The target was a DUF3906 domain-containing protein from Paenibacillus.

Target sequence: MYLYRLEADTSAGPFTIIIAADGEEKAFAAAEEHLQRQVLPAPTITELTIVEKKRLVPGAGYVVAISEPR

Starting minibinder sequence: SYLTYDEVEKRLKRRGISSDFVADLKKHIESVSGNGLHSYAEDVKADDGTEYEVIALFSIDGDDAYIALLKLLERQ

A model of the two together, with the target as the first chain:
């Protein structure tokens, strides 16, 4: 089980997505599903990149910058 | 919307990837038979030494091909 950090380029702009998954294929699929369910209207995804992974253990996480201009 | 070959090439160049990926993708698409969704993957190396697996998802509709999504896996 891993904790993945993904970056997405979409019609609704860029997103950082954090996924707990058991492999890269499942991480991609989960990220796509979350974008489709949580972003309205549903975005078109043009690029999706796994940029980091680490083992999912207590205390695992990522620091992600905020304050992207709208 | 779909990605053009030029857009794929620009995205890879922005990551410092000097690769024959687009040329190889074109050859692969020409070799594919059957309508529907397909993928093509190639390992590449950026100028800074970072390695990626690059995956293009494309669909075939008769004589037409459409690149729908680019997935990248940065190797650690």

All structures and binding outcomes described here were computed predictions, and none was measured.

The first variant changed alanine 68 to glutamine and leucine 70 to histidine, both in the binder's third strand. Ala68 had only grazed the target's Ile45 and Thr46, while Leu70 had formed backbone hydrogen bonds with the target's Thr46 and Leu48. The variant was predicted to bind far more weakly, and the starting sequence remained the working design. The altered binder could not be placed reliably on the target. The polar side chains may have unsettled the pairing of binder and target strands, though neither could be blamed individually.

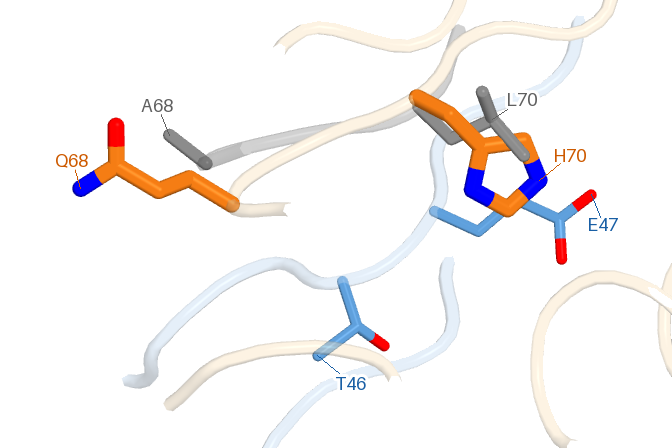
Alanine 68 to glutamine and leucine 70 to histidine, with old side chains gray, new ones orange, and the target's Thr46 and Glu47 blue. Dashes in these pictures mark polar contacts in a single prediction; the text follows the consensus of the predictions, so the two can differ.

Leucine 70 to histidine was next combined with leucine 72 to serine. Leu72, on the same strand, had rested against the target's Glu47 and Thr49 and paired through its backbone with Leu48 and Ile50. These changes were predicted to impair binding severely. No dependable arrangement of the complex emerged. Serine may have been too small to replace leucine's packing, but His70 could also have been responsible.

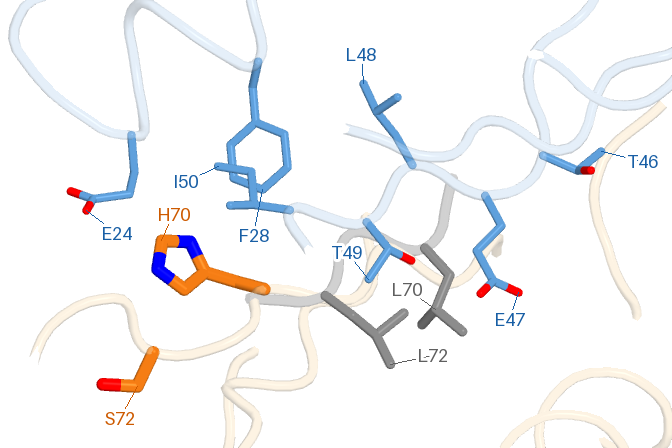
Leucine 70 to histidine and leucine 72 to serine, overlaid on the earlier pose beside target residues Thr46 to Ile50.

Leucine 72 to tyrosine altered only the side chain lying over the target's Glu47 and Thr49. This variant was a poorer predicted binder and was set aside. Tyr72 preserved the packing and backbone bonds and added a hydrogen bond to Glu47, so the contacts did not explain the loss.

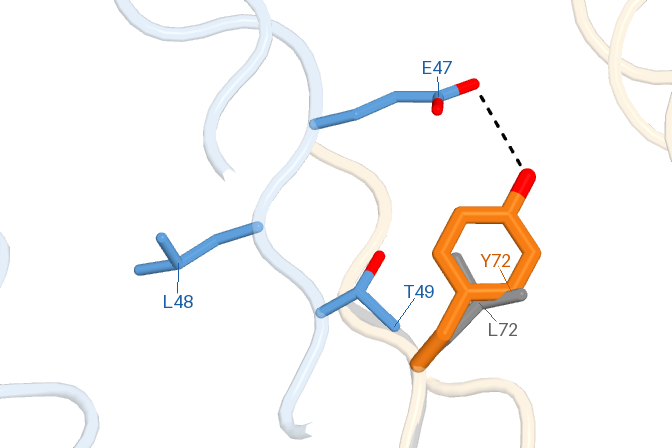
Leucine 72 to tyrosine, with the target's Glu47, Leu48 and Thr49.

Changing leucine 72 to threonine put a smaller residue against the same target pair, Glu47 and Thr49. Predicted binding became much weaker. Thr72 kept the backbone pairing and both touched and hydrogen-bonded to Thr49, but it no longer lay against Glu47, which the binder's Leu70 now contacted. The position probably needed a side chain long enough to cover both target residues.

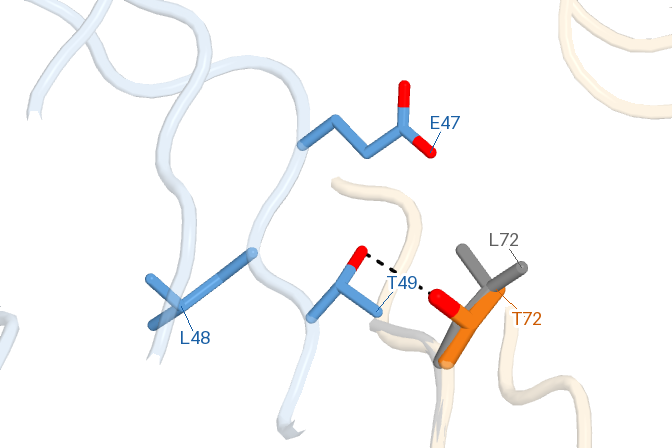
Leucine 72 to threonine, beside the target's Glu47, Leu48 and Thr49.

Another variant changed leucine 3 to phenylalanine and leucine 69 to phenylalanine. Leu3, in a binder loop, had touched the target's Thr46, and Leu69, in the third strand, had lain against Ile45, Thr46 and Glu47. The result was a far poorer predicted binder. Both rings reached Thr46, and Phe69 retained Ile45 but lost Glu47. Rigid aromatic bulk may have fitted badly at one position or both.

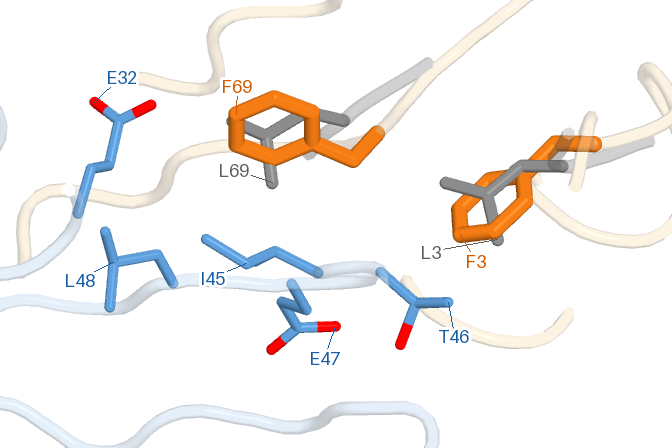
Leucines 3 and 69 to phenylalanine, near the target's Ile45, Thr46 and Glu47.

Leucine 69 to lysine was then paired with lysine 71 to isoleucine. Leu69 had covered target residues Ile45 to Glu47, while its strand neighbor Lys71 had leaned on the target's Phe28 and formed a salt bridge with Glu32. The pair was predicted to impair binding greatly, and no trustworthy model of the complex was obtained. Charging a packing position and removing a salt bridge were both plausible causes.

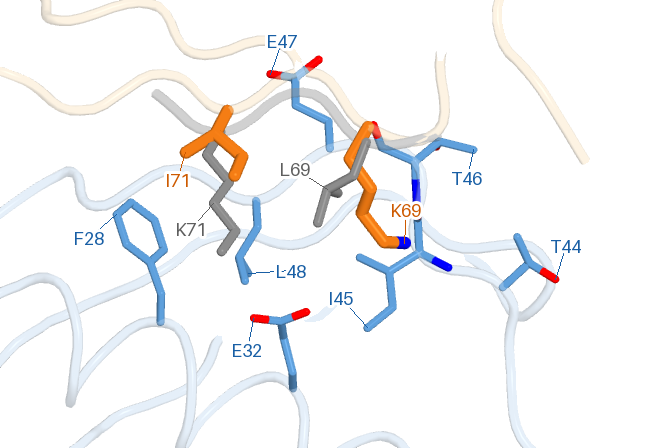
Leucine 69 to lysine and lysine 71 to isoleucine, overlaid on the earlier pose near the target's Phe28, Glu32 and Ile45.

Lysine 71 to tyrosine, made alone, replaced the binder's contact with Phe28 and Glu32 on the target helix. Predicted binding was essentially unchanged, and the working design kept its lysine. Tyr71 packed against the target's Phe28, Glu32 and Leu48 and hydrogen-bonded to Glu32. Broader packing and a neutral hydrogen bond apparently made up for the salt bridge.

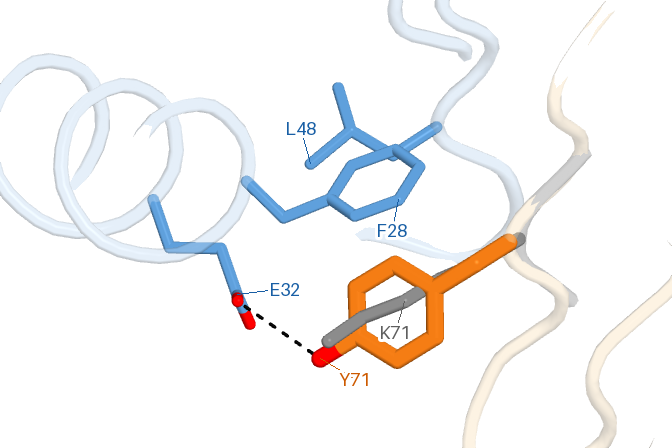
Lysine 71 to tyrosine, with the target's Phe28, Glu32 and Leu48.

The next changes were leucine 72 to proline and leucine 73 to tyrosine. Leu72 had paired with the target strand at Leu48 and Ile50, and Leu73 had touched the target's Glu24 and Ile50. This variant was predicted to bind much more weakly. Its position on the target was left uncertain. Proline lacks the backbone amide hydrogen used in strand pairing, making it a likely cause, although its effect was not separated from that of Tyr73.

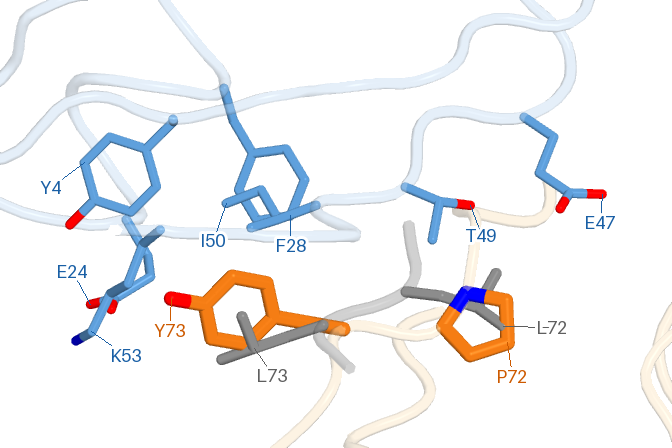
Leucine 72 to proline and leucine 73 to tyrosine, overlaid on the earlier pose near the target's Glu24, Phe28, Thr49 and Ile50.

Leucine 69 to methionine revisited the side chain that had rested on the target's Ile45, Thr46 and Glu47. The change was predicted to improve binding, and this variant became the working design. Met69 packed only against Ile45, so the gain was not evident from the contacts. A flexible, unbranched hydrophobic chain may simply have settled more comfortably there.

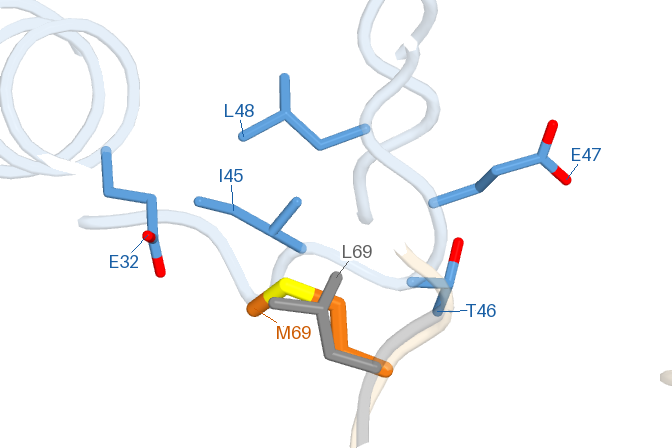
Leucine 69 to methionine, among the target's Glu32, Ile45, Thr46 and Glu47.

With Met69 in place, lysine 71 to arginine was combined with leucine 72 to tyrosine. Lys71 had engaged the target's Phe28 and Glu32, and Leu72 its Glu47 and Thr49. The combination was a poorer predicted binder and was dropped. Arg71 kept lysine's contacts and added a salt bridge to the target's Glu25, while Tyr72 again hydrogen-bonded to Glu47. The binder's Arg11 and Met69 also gained packing against Glu47 and Glu32, respectively. These additions did not account for the decline, though it resembled the earlier result for Tyr72.

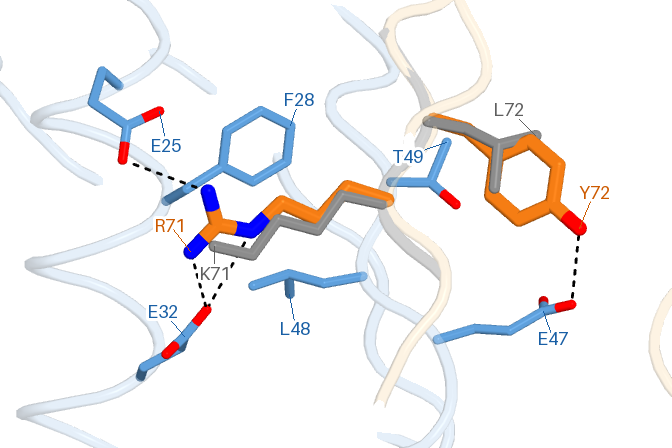
Lysine 71 to arginine and leucine 72 to tyrosine, with the target's Glu25, Phe28, Glu32, Glu47 and Thr49.

Leucine 72 to tyrosine was then made alone in the Met69 design, where the leucine still covered the target's Glu47 and Thr49. Once more it was predicted to impair binding. Tyr72 retained those contacts and added its hydrogen bond to Glu47, and Met69 picked up the target's Thr46. Tyrosine thus carried a cost even without Arg71, for reasons the contacts did not reveal.

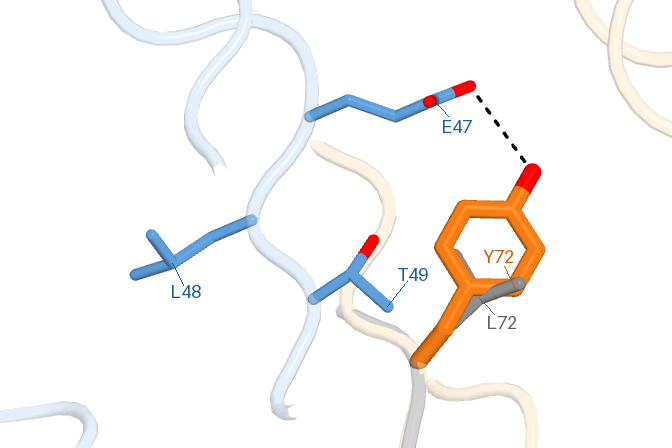
Leucine 72 to tyrosine, shown against the target's Glu47, Leu48 and Thr49.

At the binder's C-terminus, glutamine 76 to valine replaced a loop residue that had hydrogen-bonded to the backbone of the target's Val51. The variant was predicted to bind more weakly, so Gln76 stayed. Val76 made no lasting contact with the target, probably because its short, nonpolar side chain could not supply that bond.

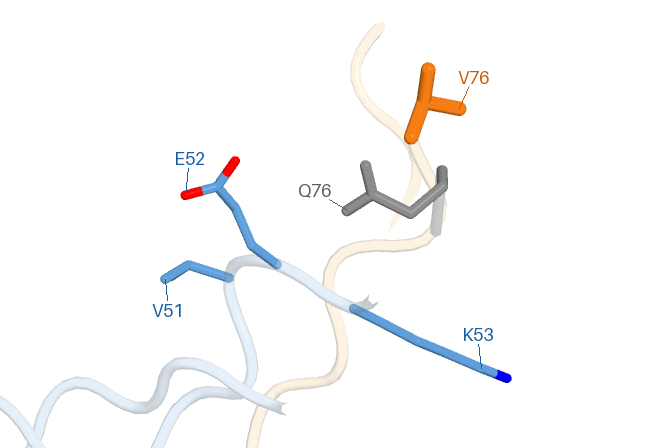
Glutamine 76 to valine, near the target's Val51, Glu52 and Lys53.

Leucine 72 to tyrosine was next joined by leucine 73 to isoleucine. Leu72 had lain over the target's Glu47 and Thr49, and Leu73 against its Glu24 and Ile50. This variant was predicted to bind more tightly, and both changes joined Met69 in the working design. Tyr72 made its familiar contacts, Ile73 kept Glu24 but exchanged Ile50 for the target's Phe28, and the binder's Arg11 gained packing against Glu47. Since Tyr72 alone had been unfavorable in the same design, Ile73 made the difference, perhaps because a beta-branched residue suited the strand and reached the aromatic ring. Whether it would have helped without Tyr72 was not tested.

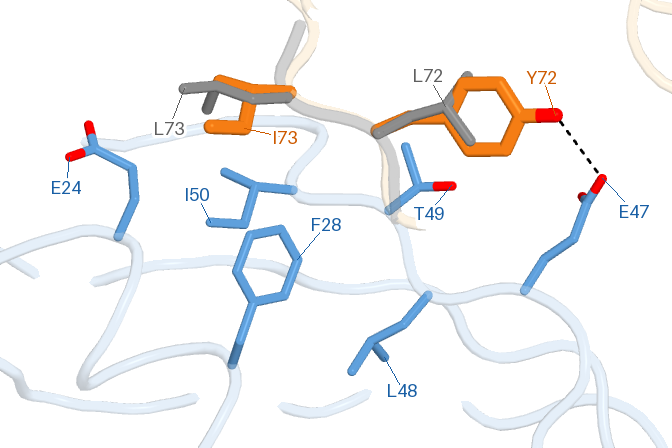
Leucine 72 to tyrosine and leucine 73 to isoleucine, with the target's Glu24, Phe28 and Glu47 to Ile50.

The following variant changed arginine 15 to lysine and methionine 69 to lysine. Arg15, in the binder's first helix, had formed a salt bridge with the target's Glu47 and a hydrogen bond with Thr49, while Met69 had touched Ile45. The changes gave a poorer predicted binder and were not kept. Lys15 preserved arginine's interactions, whereas Lys69 left Ile45 for the target's Thr46 and a salt bridge with Glu32. The binder's Arg11 gained a hydrogen bond to Thr46, but Glu47 lost its packing with Arg11 and its bond to Tyr72. Losing the hydrophobic contact with Ile45 may have mattered, though neither change was isolated.

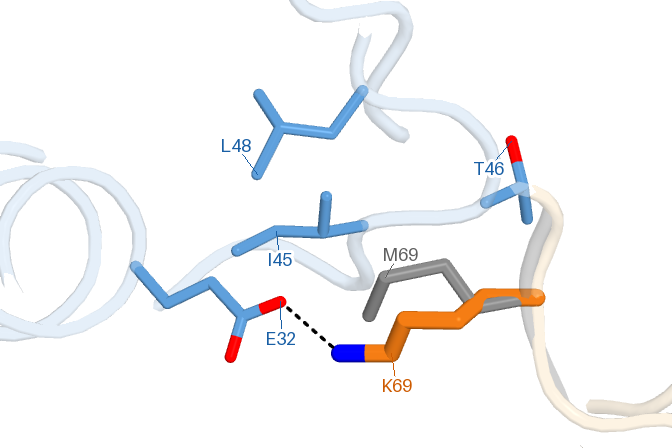
Methionine 69 to lysine, with the target's Glu32, Ile45, Thr46 and Leu48.

Arginine 11 to alanine was tried together with arginine 75 to phenylalanine. From the first helix, Arg11 had formed salt bridges with the target's Asp9 and Glu47, while the loop residue Arg75 had no stable target partner. Predicted binding held about level, and the working design stood. Ala11 only brushed Glu47, and Phe75 found no consistent contact. The binder's Arg14 formed a new salt bridge with Glu47, which may have compensated.

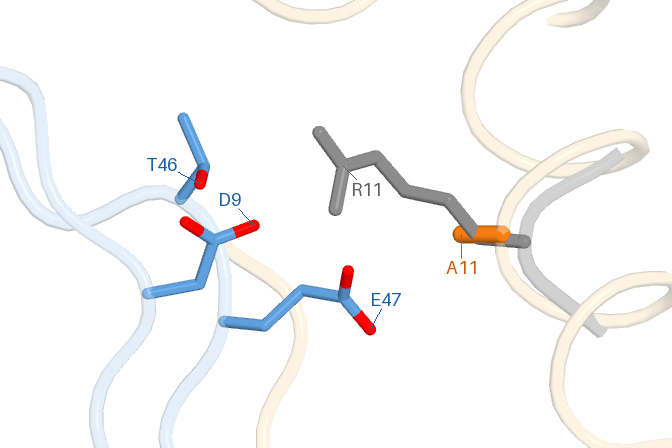
Arginine 11 to alanine, near the target's Asp9, Thr46 and Glu47.

Back in the third strand, leucine 70 to glutamine accompanied tyrosine 72 to histidine. The old residues had paired with the target backbone at Thr46, Leu48 and Ile50, and Tyr72 had also covered Glu47 and Thr49. The variant was predicted to bind far more weakly. No reliable bound arrangement was found, as with the earlier variants that made position 70 polar, although each of these carried a second change.

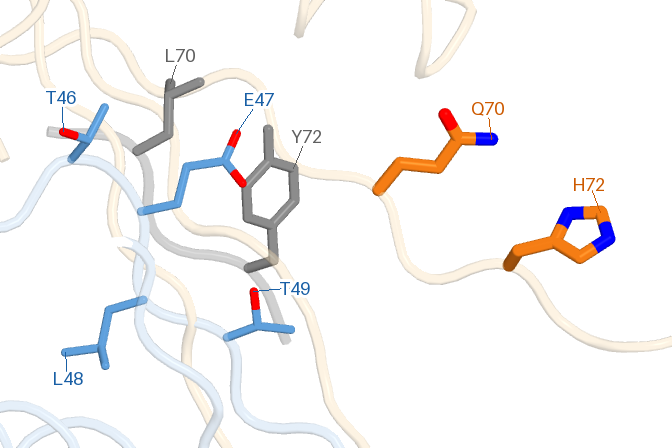
Leucine 70 to glutamine and tyrosine 72 to histidine, overlaid on the earlier pose beside target residues Thr46 to Thr49.

Arginine 15 to tyrosine and tyrosine 72 to phenylalanine altered residues that had both contacted the target's Glu47 and Thr49. The variant was a comparable predicted binder and was not adopted. Phe72 kept the packing and backbone pairing without the bond to Glu47, while Tyr15 packed against and hydrogen-bonded to both target residues. Elsewhere in the binder, Arg14 formed a salt bridge with Glu47, Arg11 traded its packing there for a hydrogen bond to Thr46, and Met69 reached Thr46. This patch seemed to accept alternative sets of polar partners.

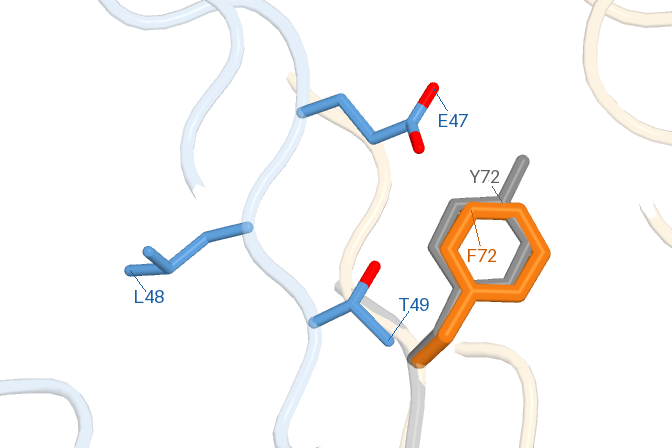
Tyrosine 72 to phenylalanine, with the target's Glu47, Leu48 and Thr49.

Threonine 4 to serine trimmed a binder loop residue that had made no persistent contact with the target. It made no appreciable difference to predicted binding, and Thr4 was retained. Ser4 likewise stayed clear of the interface, which presumably explained the small effect.

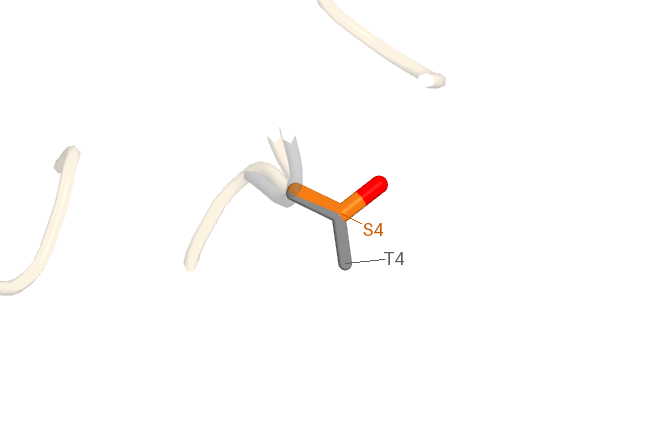
Threonine 4 to serine, with no target residue close enough to be drawn.

Glutamate 74 to isoleucine changed a third-strand residue whose backbone had hydrogen-bonded to that of the target's Ile50. The variant was predicted to bind about as tightly as the working design, which kept Glu74. Ile74 maintained the backbone bond and added packing against the target's Thr49 and Val51, and Met69 touched Thr46. However, the target's Glu47 lost its packing with Arg11 and its hydrogen bond with Tyr72, so gains and losses may have canceled.

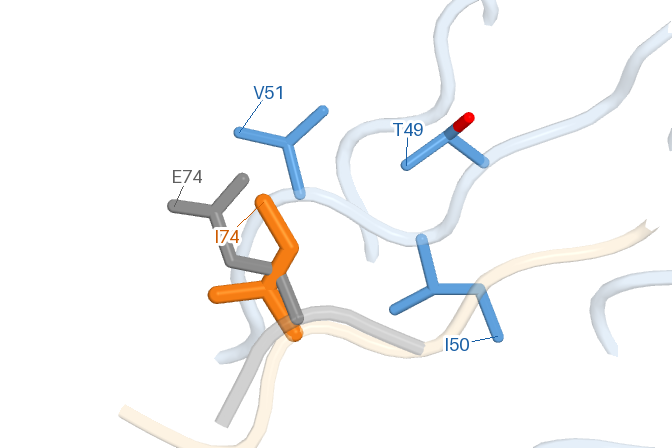
Glutamate 74 to isoleucine, beside the target's Thr49, Ile50 and Val51.

The best design overall carried leucine 69 to methionine, leucine 72 to tyrosine and leucine 73 to isoleucine. It was predicted to bind far more tightly than the starting design, and its interface was modelled with confidence.

Final sequence: SYLTYDEVEKRLKRRGISSDFVADLKKHIESVSGNGLHSYAEDVKADDGTEYEVIALFSIDGDDAYIAMLKYIERQ

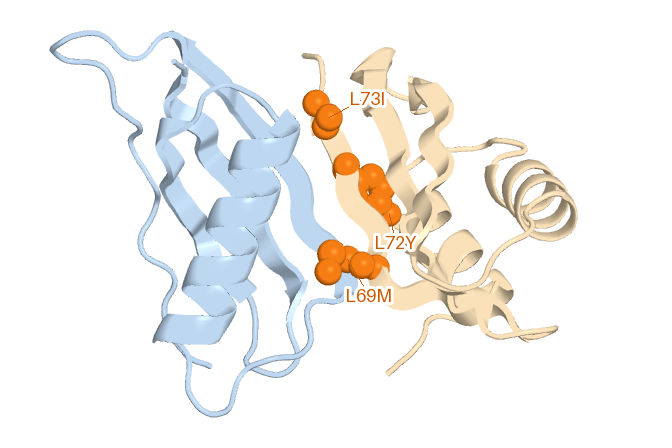
The whole final complex, with the target pale blue, the binder pale orange, and side chains that differ from the start as orange spheres.

The predictions favored a binder whose third strand paired, through the backbone of positions 70, 72 and 74, with the target's Thr46, Leu48 and Ile50. Along that strand they favored flexible, hydrophobic methionine at 69 against the target's Ile45, leucine at 70, and isoleucine at 73 against Glu24 and Phe28. Position 71 suited lysine or tyrosine, each able to lie on the target's Phe28 while offering Glu32 a polar partner. Position 72 called for a large side chain spanning the target's Glu47 and Thr49, with tyrosine favored only in the company of Ile73. From the binder's helix, Arg11 engaged the target's Asp9 and Glu47 and Arg15 its Glu47 and Thr49, though each could be replaced in variants where Arg14 reached Glu47.

The predictions disfavored threonine at binder position 72 and valine in place of Gln76. On the less certain evidence of paired changes, they also disfavored polar residues at 70, serine, proline or histidine at 72, lysine at 69, and phenylalanines at 3 and 69 together. Added hydrogen bonds or salt bridges were not in themselves a sign of tighter predicted binding, and the gains came with modest changes in hydrophobic shape along an intact strand pairing.